An arginine near the end of the last helix stands out at this site, where the starting antibody Fv meets it with a glutamate and two leucines. The target is a bacterial nucleotidyltransferase substrate binding protein-like protein.

Target: MSEISIEPLKLTIAALEQGLSEHEQYPQLLTVRDGVIQRFEIAMDVSRQLLIRVLKEVFFIEEASARKDTFREAAQVGLFADVEAWLGYLAARNRTSHTYDSAIADQVFAHIPSFLPDARDLYQRLLRHVA

Starting design: VH: EVQLVQSGAEVKKPGASVKVSCKASGYTSDHYLIYWVRQAPGQGLEWIGEIESDFPSTNFNEKFKSRATLTVDTSTSTAYLELSSLRSEDTAVYYCARQLRKTYWGQGTLVTVSS VL: DIQMTQSPSSLSASVGDRVTITCKASQNTYNPYAWFQQKPGKAPKGLIRSRSKLESGVPSRFSGSGSGTDFTLTISSLQPEDFATYYCQQYNETPLTFGQGTKVEIK

Folding the sequences together gives this model.
């Protein structure tokens, strides 16, 4: 079994952090907002894939058929403090295909400032299990 | 091979602070987690807290949270534990450990707190 | 916090004996359990991670097993260098917690 790499999660968190800082400087630029949303989408996808691997390889829990089962199982084994927050992030991630609609984009964006510290928390929890 | 080398023994009076260093060598990754454990004479192991090097962020045992500070200097690959308001009960050997696929331990630092 | 309770607190055994040390967690943290060996005046040494995975360089006479909240370290044939204190640890939830230790002494 190949090593589970934490590097993709580190890089996506760092990129999201930089994007939020840039948005703070240029809050009216929709391309900056959309770039932040894209980085959030990537961070969520990386988080989910990492969780599937960790649950299987570290906790011996096979992937369930529903995506929210992955996040509930991760919470059950102590990888999240607040599973309801992470289910909200998942719902927001699933709406990113509709962010051509500016109202939807703003709704998705509203989750991202709270997601960033929760993603860092996940990163620290995962470091105990992977390299 | 990863090695953790800690600073030398310290003797302190109650109320003082101590700062213990933990230098990593052989480290090849940009991300790592360092945790600190202490062992009072004749006693077991007690986890103090941890720091990861990337963002950085910390977690503490609530017992130490108000008195302990963890830092990392990435340019020297050195982690630090600072413990303030020392009491005689803080007399212990303090260890750093690096949490990866294998656990590496520093050699320990004896901190003696006496009046 | 998750409490880790080891038993026995000490035991006496002879070279060649099979030694079993148990550890009970106050709640299930699934797989992230570890075992450490410590000799007097030395830092702890990792033996087992992920409940049953032997760390590199550790002799194959050491093994870990268990399920739920009950975990076991087994030394299949005790050697003179195995007389030490052994600690279990959970490393899934902060604060990370250790058992109180089991001292293995020569009979």
């Amino acid at each position: 079994m190949s090593e589970i790499s934490i590097e993709p999660l580190k890089l996506t968190i760092a990129a999201l952090e930089q994007g939020l800082s840039e948005h703070e400087q240029y809050p009216q630029l929709l391309t900056v907002r959309d770039g932040v949303i894209q980085r959030f989408e990537i961070a969520m996808d990386v988080s989910r894939q990492l969780l599937i691997r960790v649950l299987k390889e570290v906790f011996f829990i096979e992937e369930a058929s529903a995506r929210k089962d992955t996040f509930r199982e991760a919470a059950q084994v102590g990888l999240f403090a607040d599973v309801e927050a992470w289910l909200g992030y998942l719902a927001a991630r699933n709406r990113t295909s509709h962010t051509y609609d500016s109202a939807i984009a703003d709704q998705v964006f509203a989750h991202i400032p709270s997601f960033l510290p929760d993603a860092r928390d996940l990163y620290q929890r995962l470091l105990r299990h992977v390299a | 091979e990863v090695q953790l080398v800690q600073s030398g023994a310290e003797v302190k009076k109650p109320g003082a602070s101590v700062k213990v260093s933990c230098k990593a060598s052989g480290y090849t990754s940009d991300h790592y987690l360092i945790y600190w454990v202490r062992q009072a004479p004749g006693q077991g192991l007690e986890w103090i807290g941890e720091i990861e090097s990337d963002f950085p962020s910390t977690n503490f045992n609530e017992k130490f949270k108000s008195r302990a500070t963890l830092t990392v200097d990435t340019s020297t690959s050195t982690a630090y534990l600072e413990l303030s308001s020392l009491r005689s009960e803080d007399t212990a050997v303090y260890y750093c450990a690096r949490q990866l696929r294998k656990t590496y331990w520093g050699q320990g630092t004896l901190v003696t707190v006496s009046s | 916090d998750i409490q880790m309770t080891q038993s026995p607190s000490s035991l006496s055994a002879s070279v060649g004996d099979r030694v079993t040390i148990t550890c009970k967690a106050s709640q299930n943290t699934y797989n992230p359990y570890a075992w450490f060996q410590q000799k007097p005046g030395k830092a702890p040494k990792g033996l087992i991670r992920s409940r049953s995975k032997l760390e590199s360089g550790v002799p194959s006479r050491f093994s870990g097993s268990g399920s739920g909240t009950d975990f076991t370290l087994t030394i299949s044939s005790l050697q003179p260098e195995d007389f030490a204190t052994y600690y279990c640890q959970q490393y899934n939830e902060t604060p990370l917690t250790f058992g109180q230790g089991t001292k293995v002494e020569i009979k």

All structures and binding changes here are computed, not measured. Antibody residues are marked VH or VL and numbered sequentially along each chain; unmarked residues are the target's. Each round is compared with the working design, the best so far.

## Round 1

How would binding shift with VH F55→I / VL L96→V?

Prediction: It would likely weaken. VH F55, in CDR-H2, lies against I13, R120 and Y123, and VL L96, in CDR-L3, against R128. The smaller, branched replacements may fill these spaces poorly, but the model cannot place the variant reliably. Both are dropped.

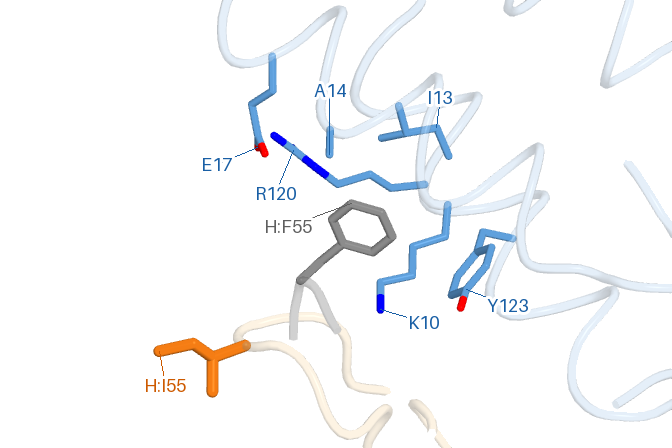
VH F55→I laid onto the earlier pose near I13, R120 and Y123, with the old side chain gray, the new one orange and target residues blue. Dashes in these pictures mark polar contacts in a single prediction; only those that persist from model to model count as bonds in the text.

## Round 2

Up, down or flat: binding after VH F55→S / VL N31→H?

Prediction: About flat. Serine gives up the ring's packing and only grazes K10. In CDR-L1, histidine trades a hydrogen bond to the V58 backbone for packing on F59 and V77. The pose shifts, and VH E52 bonds to K10 and Y123, perhaps compensating. The working design stays.

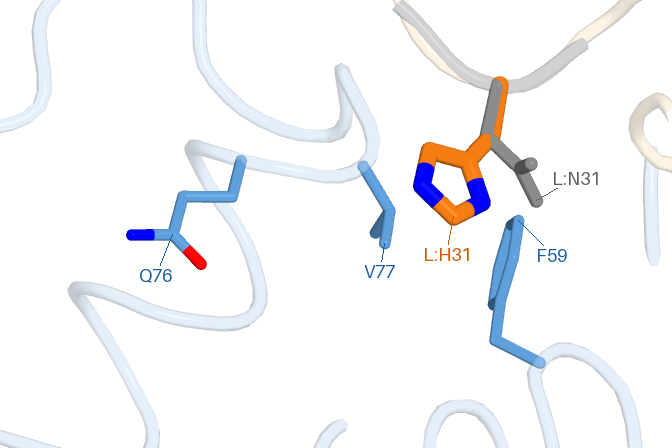
VL N31→H near F59, Q76 and V77, with the old binder laid onto the new pose.

## Round 3

What does VH D30→N mean for binding?

Prediction: Reduced binding. This CDR-H1 aspartate sits near the like-charged E7, so a neutral amide might seem helpful. Yet no dependable pose emerges, and the contacts do not explain why. The aspartate stays.

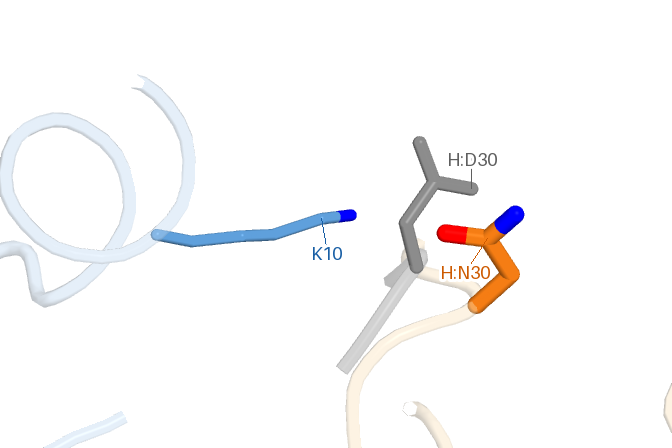
VH D30→N near K10, laid onto the earlier pose.

## Round 4

Does VH T58→V / VL Y30→I make a better binder?

Prediction: No, a worse one. VH T58 only brushes Q124, while VL Y30 rests on F59 and V77. Losing the broad ring is a plausible cause, though the variant's pose is uncertain. Neither mutation is kept.

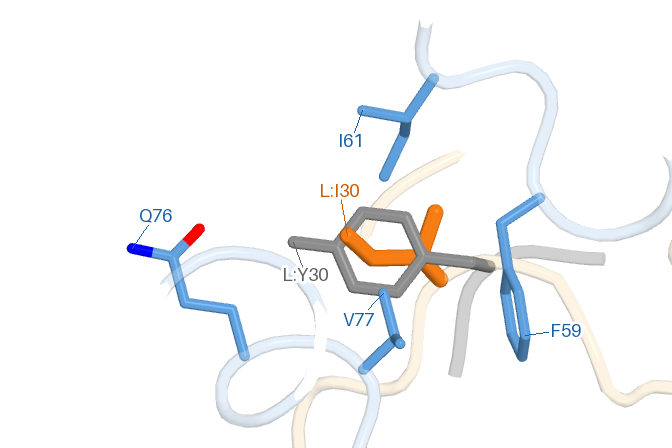
VL Y30→I beside F59, I61, Q76 and V77.

## Round 5

How would binding respond to VL N92→L?

Prediction: It would probably strengthen. This CDR-L3 asparagine hydrogen-bonds to H129 and the V77 backbone; leucine packs against V77 instead. Polar groups must shed water to bond, so nonpolar contact may pay better beside this valine. The leucine joins the working design.

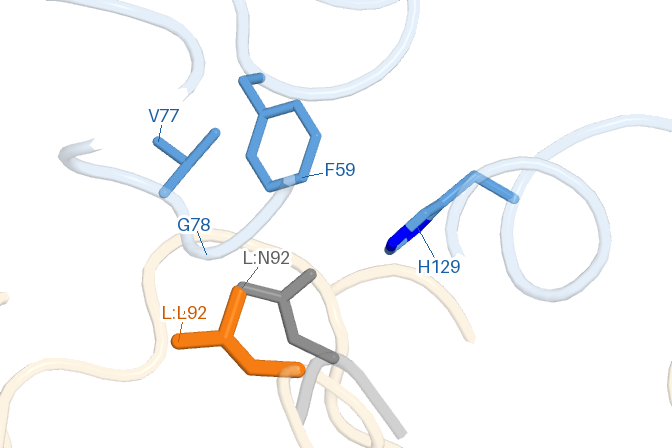
VL N92→L among F59, V77, G78 and H129.

## Round 6

Is binding up, down or flat after VH L100→P / VL N31→K?

Prediction: Up, by a lot. In CDR-H3, leucine only skims A131, whereas proline nestles against H129, V130 and A131. Its neighbours VH Q99 and VH R101 gain hydrogen bonds to R128, perhaps because proline constrains the loop. VL K31 keeps the asparagine's packing on F59, bonds to that residue's backbone and reaches I61. Both mutations carry forward, sharing the credit.

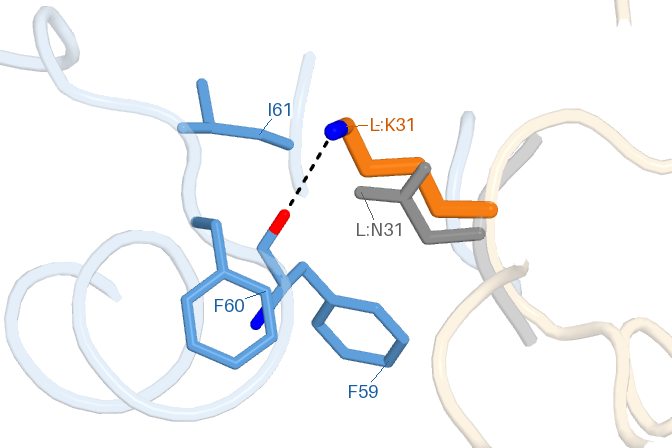
VL N31→K near F59, F60 and I61, with the old binder laid onto the new pose.

## Round 7

What is the effect on binding of VH F55→R / VL Y30→V?

Prediction: Greatly reduced binding. Two rings go: VH F55 from I13, R120 and Y123, and VL Y30 from I61, Q76 and V77. Arginine might be repelled by R120 and valine may be too short, but there is no trustworthy pose to check. Both are discarded.

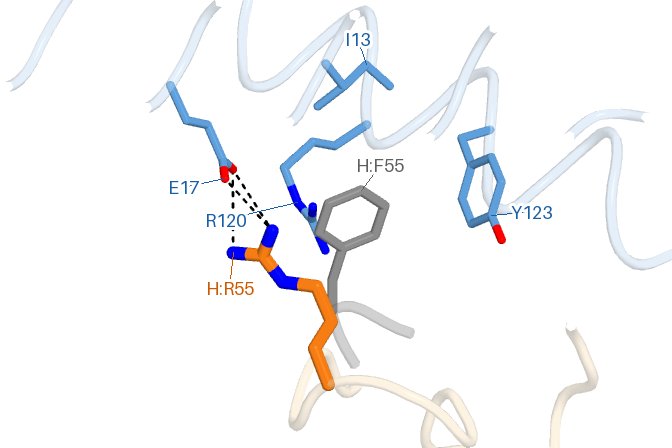
VH F55→R near I13, E17, R120 and Y123.

## Round 8

Is the binder any better with VH P100→M?

Prediction: No, it is worse. Methionine still touches V130 and A131 but loses H129. VH Q99 and VH R101 lose their bonds to R128, although the latter gains a salt bridge to E57. A long side chain seems to suit this spot less well, and proline remains.

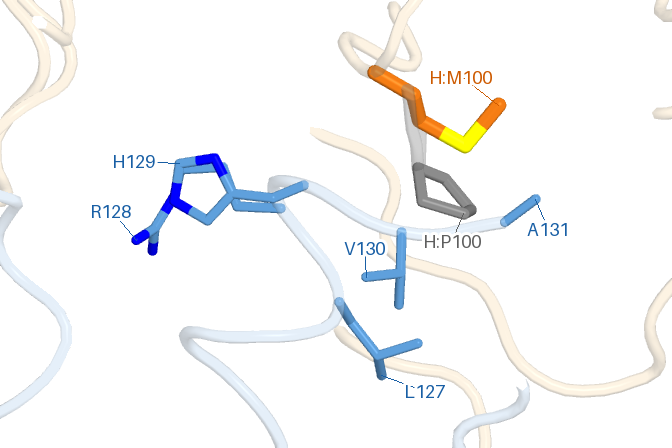
VH P100→M beside L127 through A131.

## Round 9

How would binding change with VL S50→G / VL Y91→H?

Prediction: It would likely weaken sharply. Glycine removes the CDR-L2 serine's hydrogen bond to the V58 backbone. In CDR-L3, tyrosine spans R128 and H129, while the smaller histidine reaches only H129. CDR-H3 also loses its bonds to R128. Either mutation could be responsible, and neither is kept.

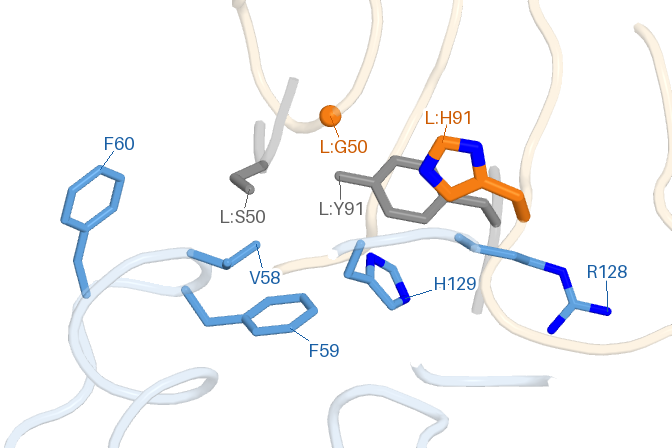
VL S50→G / VL Y91→H near V58, F59, F60, R128 and H129.

## Round 10

Up, down or flat: binding with VH Y35→L / VH P100→G?

Prediction: Roughly flat. VH Y35 just reaches R128, and leucine makes no lasting contact. Glycine replaces proline's packing with light touches from L127 to V130. The CDR-H3 hydrogen bonds to R128 disappear, so they seem dispensable here, perhaps offset by VH R101 reaching I4 and E57. The working design is unchanged.

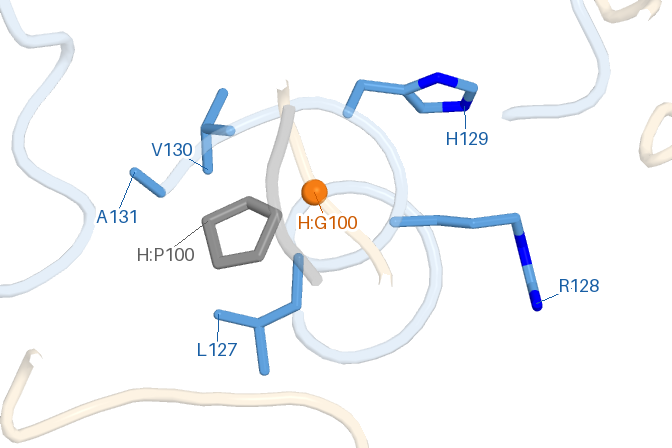
VH P100→G beside L127 through A131.

## Round 11

What follows for binding from VL Y30→L?

Prediction: Reduced binding. Tyrosine covers I61, Q76 and V77, while leucine retains only Q76. As a lone mutation, this suggests that nonpolar character is not enough and the ring's breadth matters. Tyrosine stays.

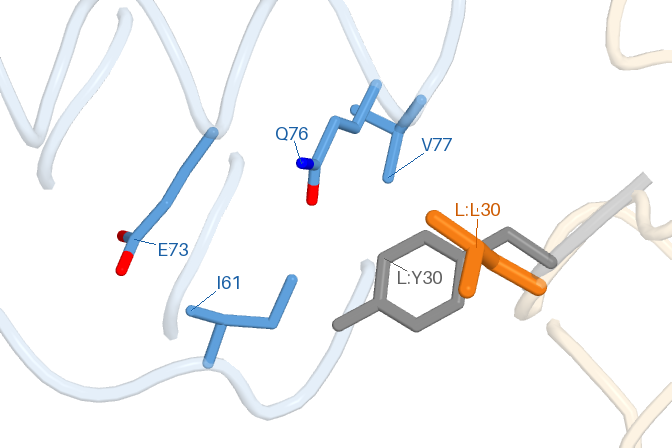
VL Y30→L near I61, E73, Q76 and V77.

## Round 12

Does VH S57→T / VL K31→S improve the binder?

Prediction: No, it is much worse. Threonine turns a faint CDR-H2 contact with Q124 into hydrogen bonds. Serine at VL 31 bonds to the V58 backbone, but gives up lysine's hold on F59 and I61, and VH Q99 leaves R128. These losses may outweigh the new bonds. The pair is dropped.

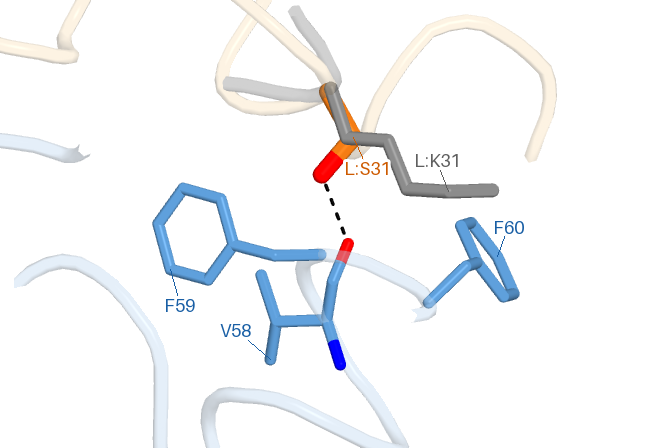
VL K31→S near V58, F59 and F60, with the old binder laid onto the new pose.

## Round 13

How would binding shift with VH N59→T / VL K31→Y?

Prediction: It would probably weaken greatly. Either residue at VH 59 only grazes Q124. Tyrosine packs on F59 but lacks lysine's backbone hydrogen bond and contact with I61, and CDR-H3 loosens from R128 and H129. Lysine's reach and polar tip may both matter, though it is not changed alone. Neither mutation is kept.

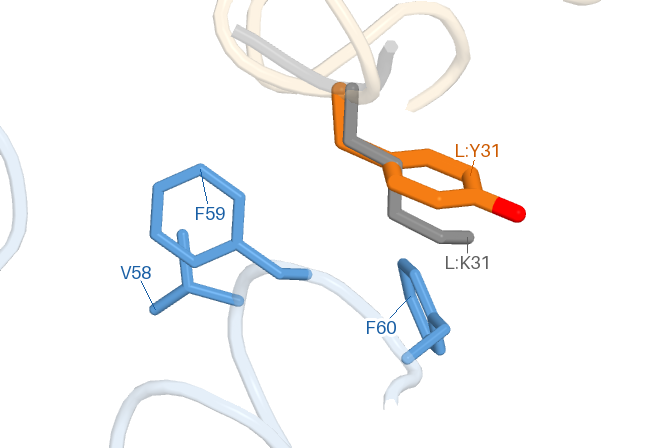
VL K31→Y near V58, F59 and F60, with the old binder laid onto the new pose.

## Round 14

Does binding go up, down or stay flat after VH P56→G / VH S57→G?

Prediction: Up. VH 56 makes no persistent contact before or after. At VH 57, serine's faint touch on Q124 becomes a backbone hydrogen bond. Two glycines may let CDR-H2 bend closer to the helix, and both enter the working design.

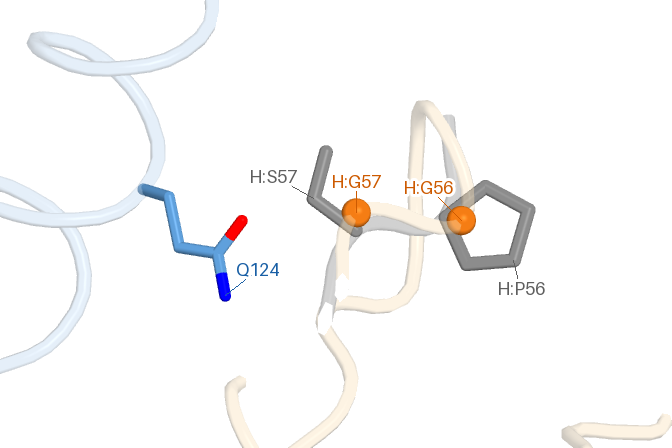
VH P56→G / VH S57→G beside Q124.

## Round 15

What does VH H31→S / VH D54→V do to binding?

Prediction: Essentially unaltered binding. Serine loses histidine's contacts with I6 and E7 but hydrogen-bonds to K10 and Y123. Valine keeps aspartate's packing on those two residues without its salt bridge or hydrogen bond. VH D30 now pairs with K10, which may compensate. The working design stands.

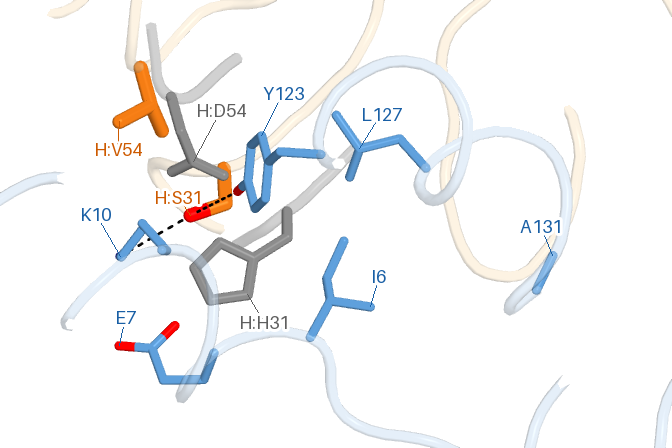
VH H31→S / VH D54→V near I6, E7, K10 and Y123.

## Round 16

Does VH L33→I / VH F55→D make a better binder?

Prediction: No, a far worse one. VH L33 packs on L127 and R128, and VH F55 on K10, I13, R120 and Y123. Isoleucine branches differently, and aspartate may be costly to bury despite the nearby positive charges. With no reliable pose, the cause stays uncertain. Both are dropped.

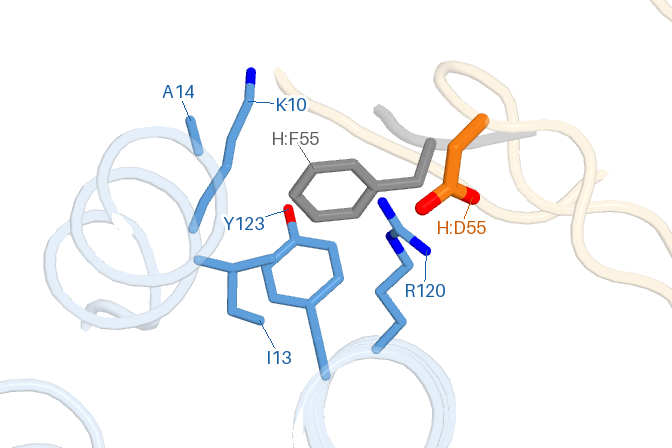
VH F55→D near K10, I13, A14, R120 and Y123.

## What the target wants

The best design carries VH P56→G / VH S57→G / VH L100→P / VL N31→K / VL N92→L. It is predicted to bind far better than the start, with a confidently modelled interface.

Final design: VH: EVQLVQSGAEVKKPGASVKVSCKASGYTSDHYLIYWVRQAPGQGLEWIGEIESDFGGTNFNEKFKSRATLTVDTSTSTAYLELSSLRSEDTAVYYCARQPRKTYWGQGTLVTVSS VL: DIQMTQSPSSLSASVGDRVTITCKASQNTYKPYAWFQQKPGKAPKGLIRSRSKLESGVPSRFSGSGSGTDFTLTISSLQPEDFATYYCQQYLETPLTFGQGTKVEIK

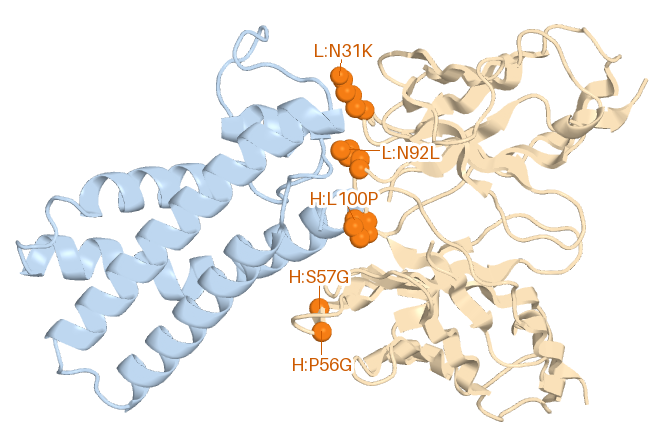
The final complex, with the target pale blue, the binder pale orange and side chains that differ from the start as orange spheres.

Around R128, the predictions favor keeping the salt bridge from VH E50 and the packing from VH L33, VL Y91 and VL L96. Beside the target's C-terminus, they favor a compact residue at VH 100: proline outperforms methionine, and glycine holds level in one pairing.

On the patch formed by F59, I61 and V77, they favor tyrosine at VL 30, leucine at VL 92 and lysine at VL 31, where it can reach the F59 backbone. Near Y123 and Q124, they favor phenylalanine at VH 55 and glycines at VH 56 and 57. K10 has an acidic partner in VH D54, though other acids appear able to stand in.

The predictions discourage aliphatic replacements at VL 30 and neutralising VH D30. On the weaker evidence of paired mutations, they also discourage charge at VH 55, serine or tyrosine at VL 31, and trading broad packing for extra hydrogen bonds.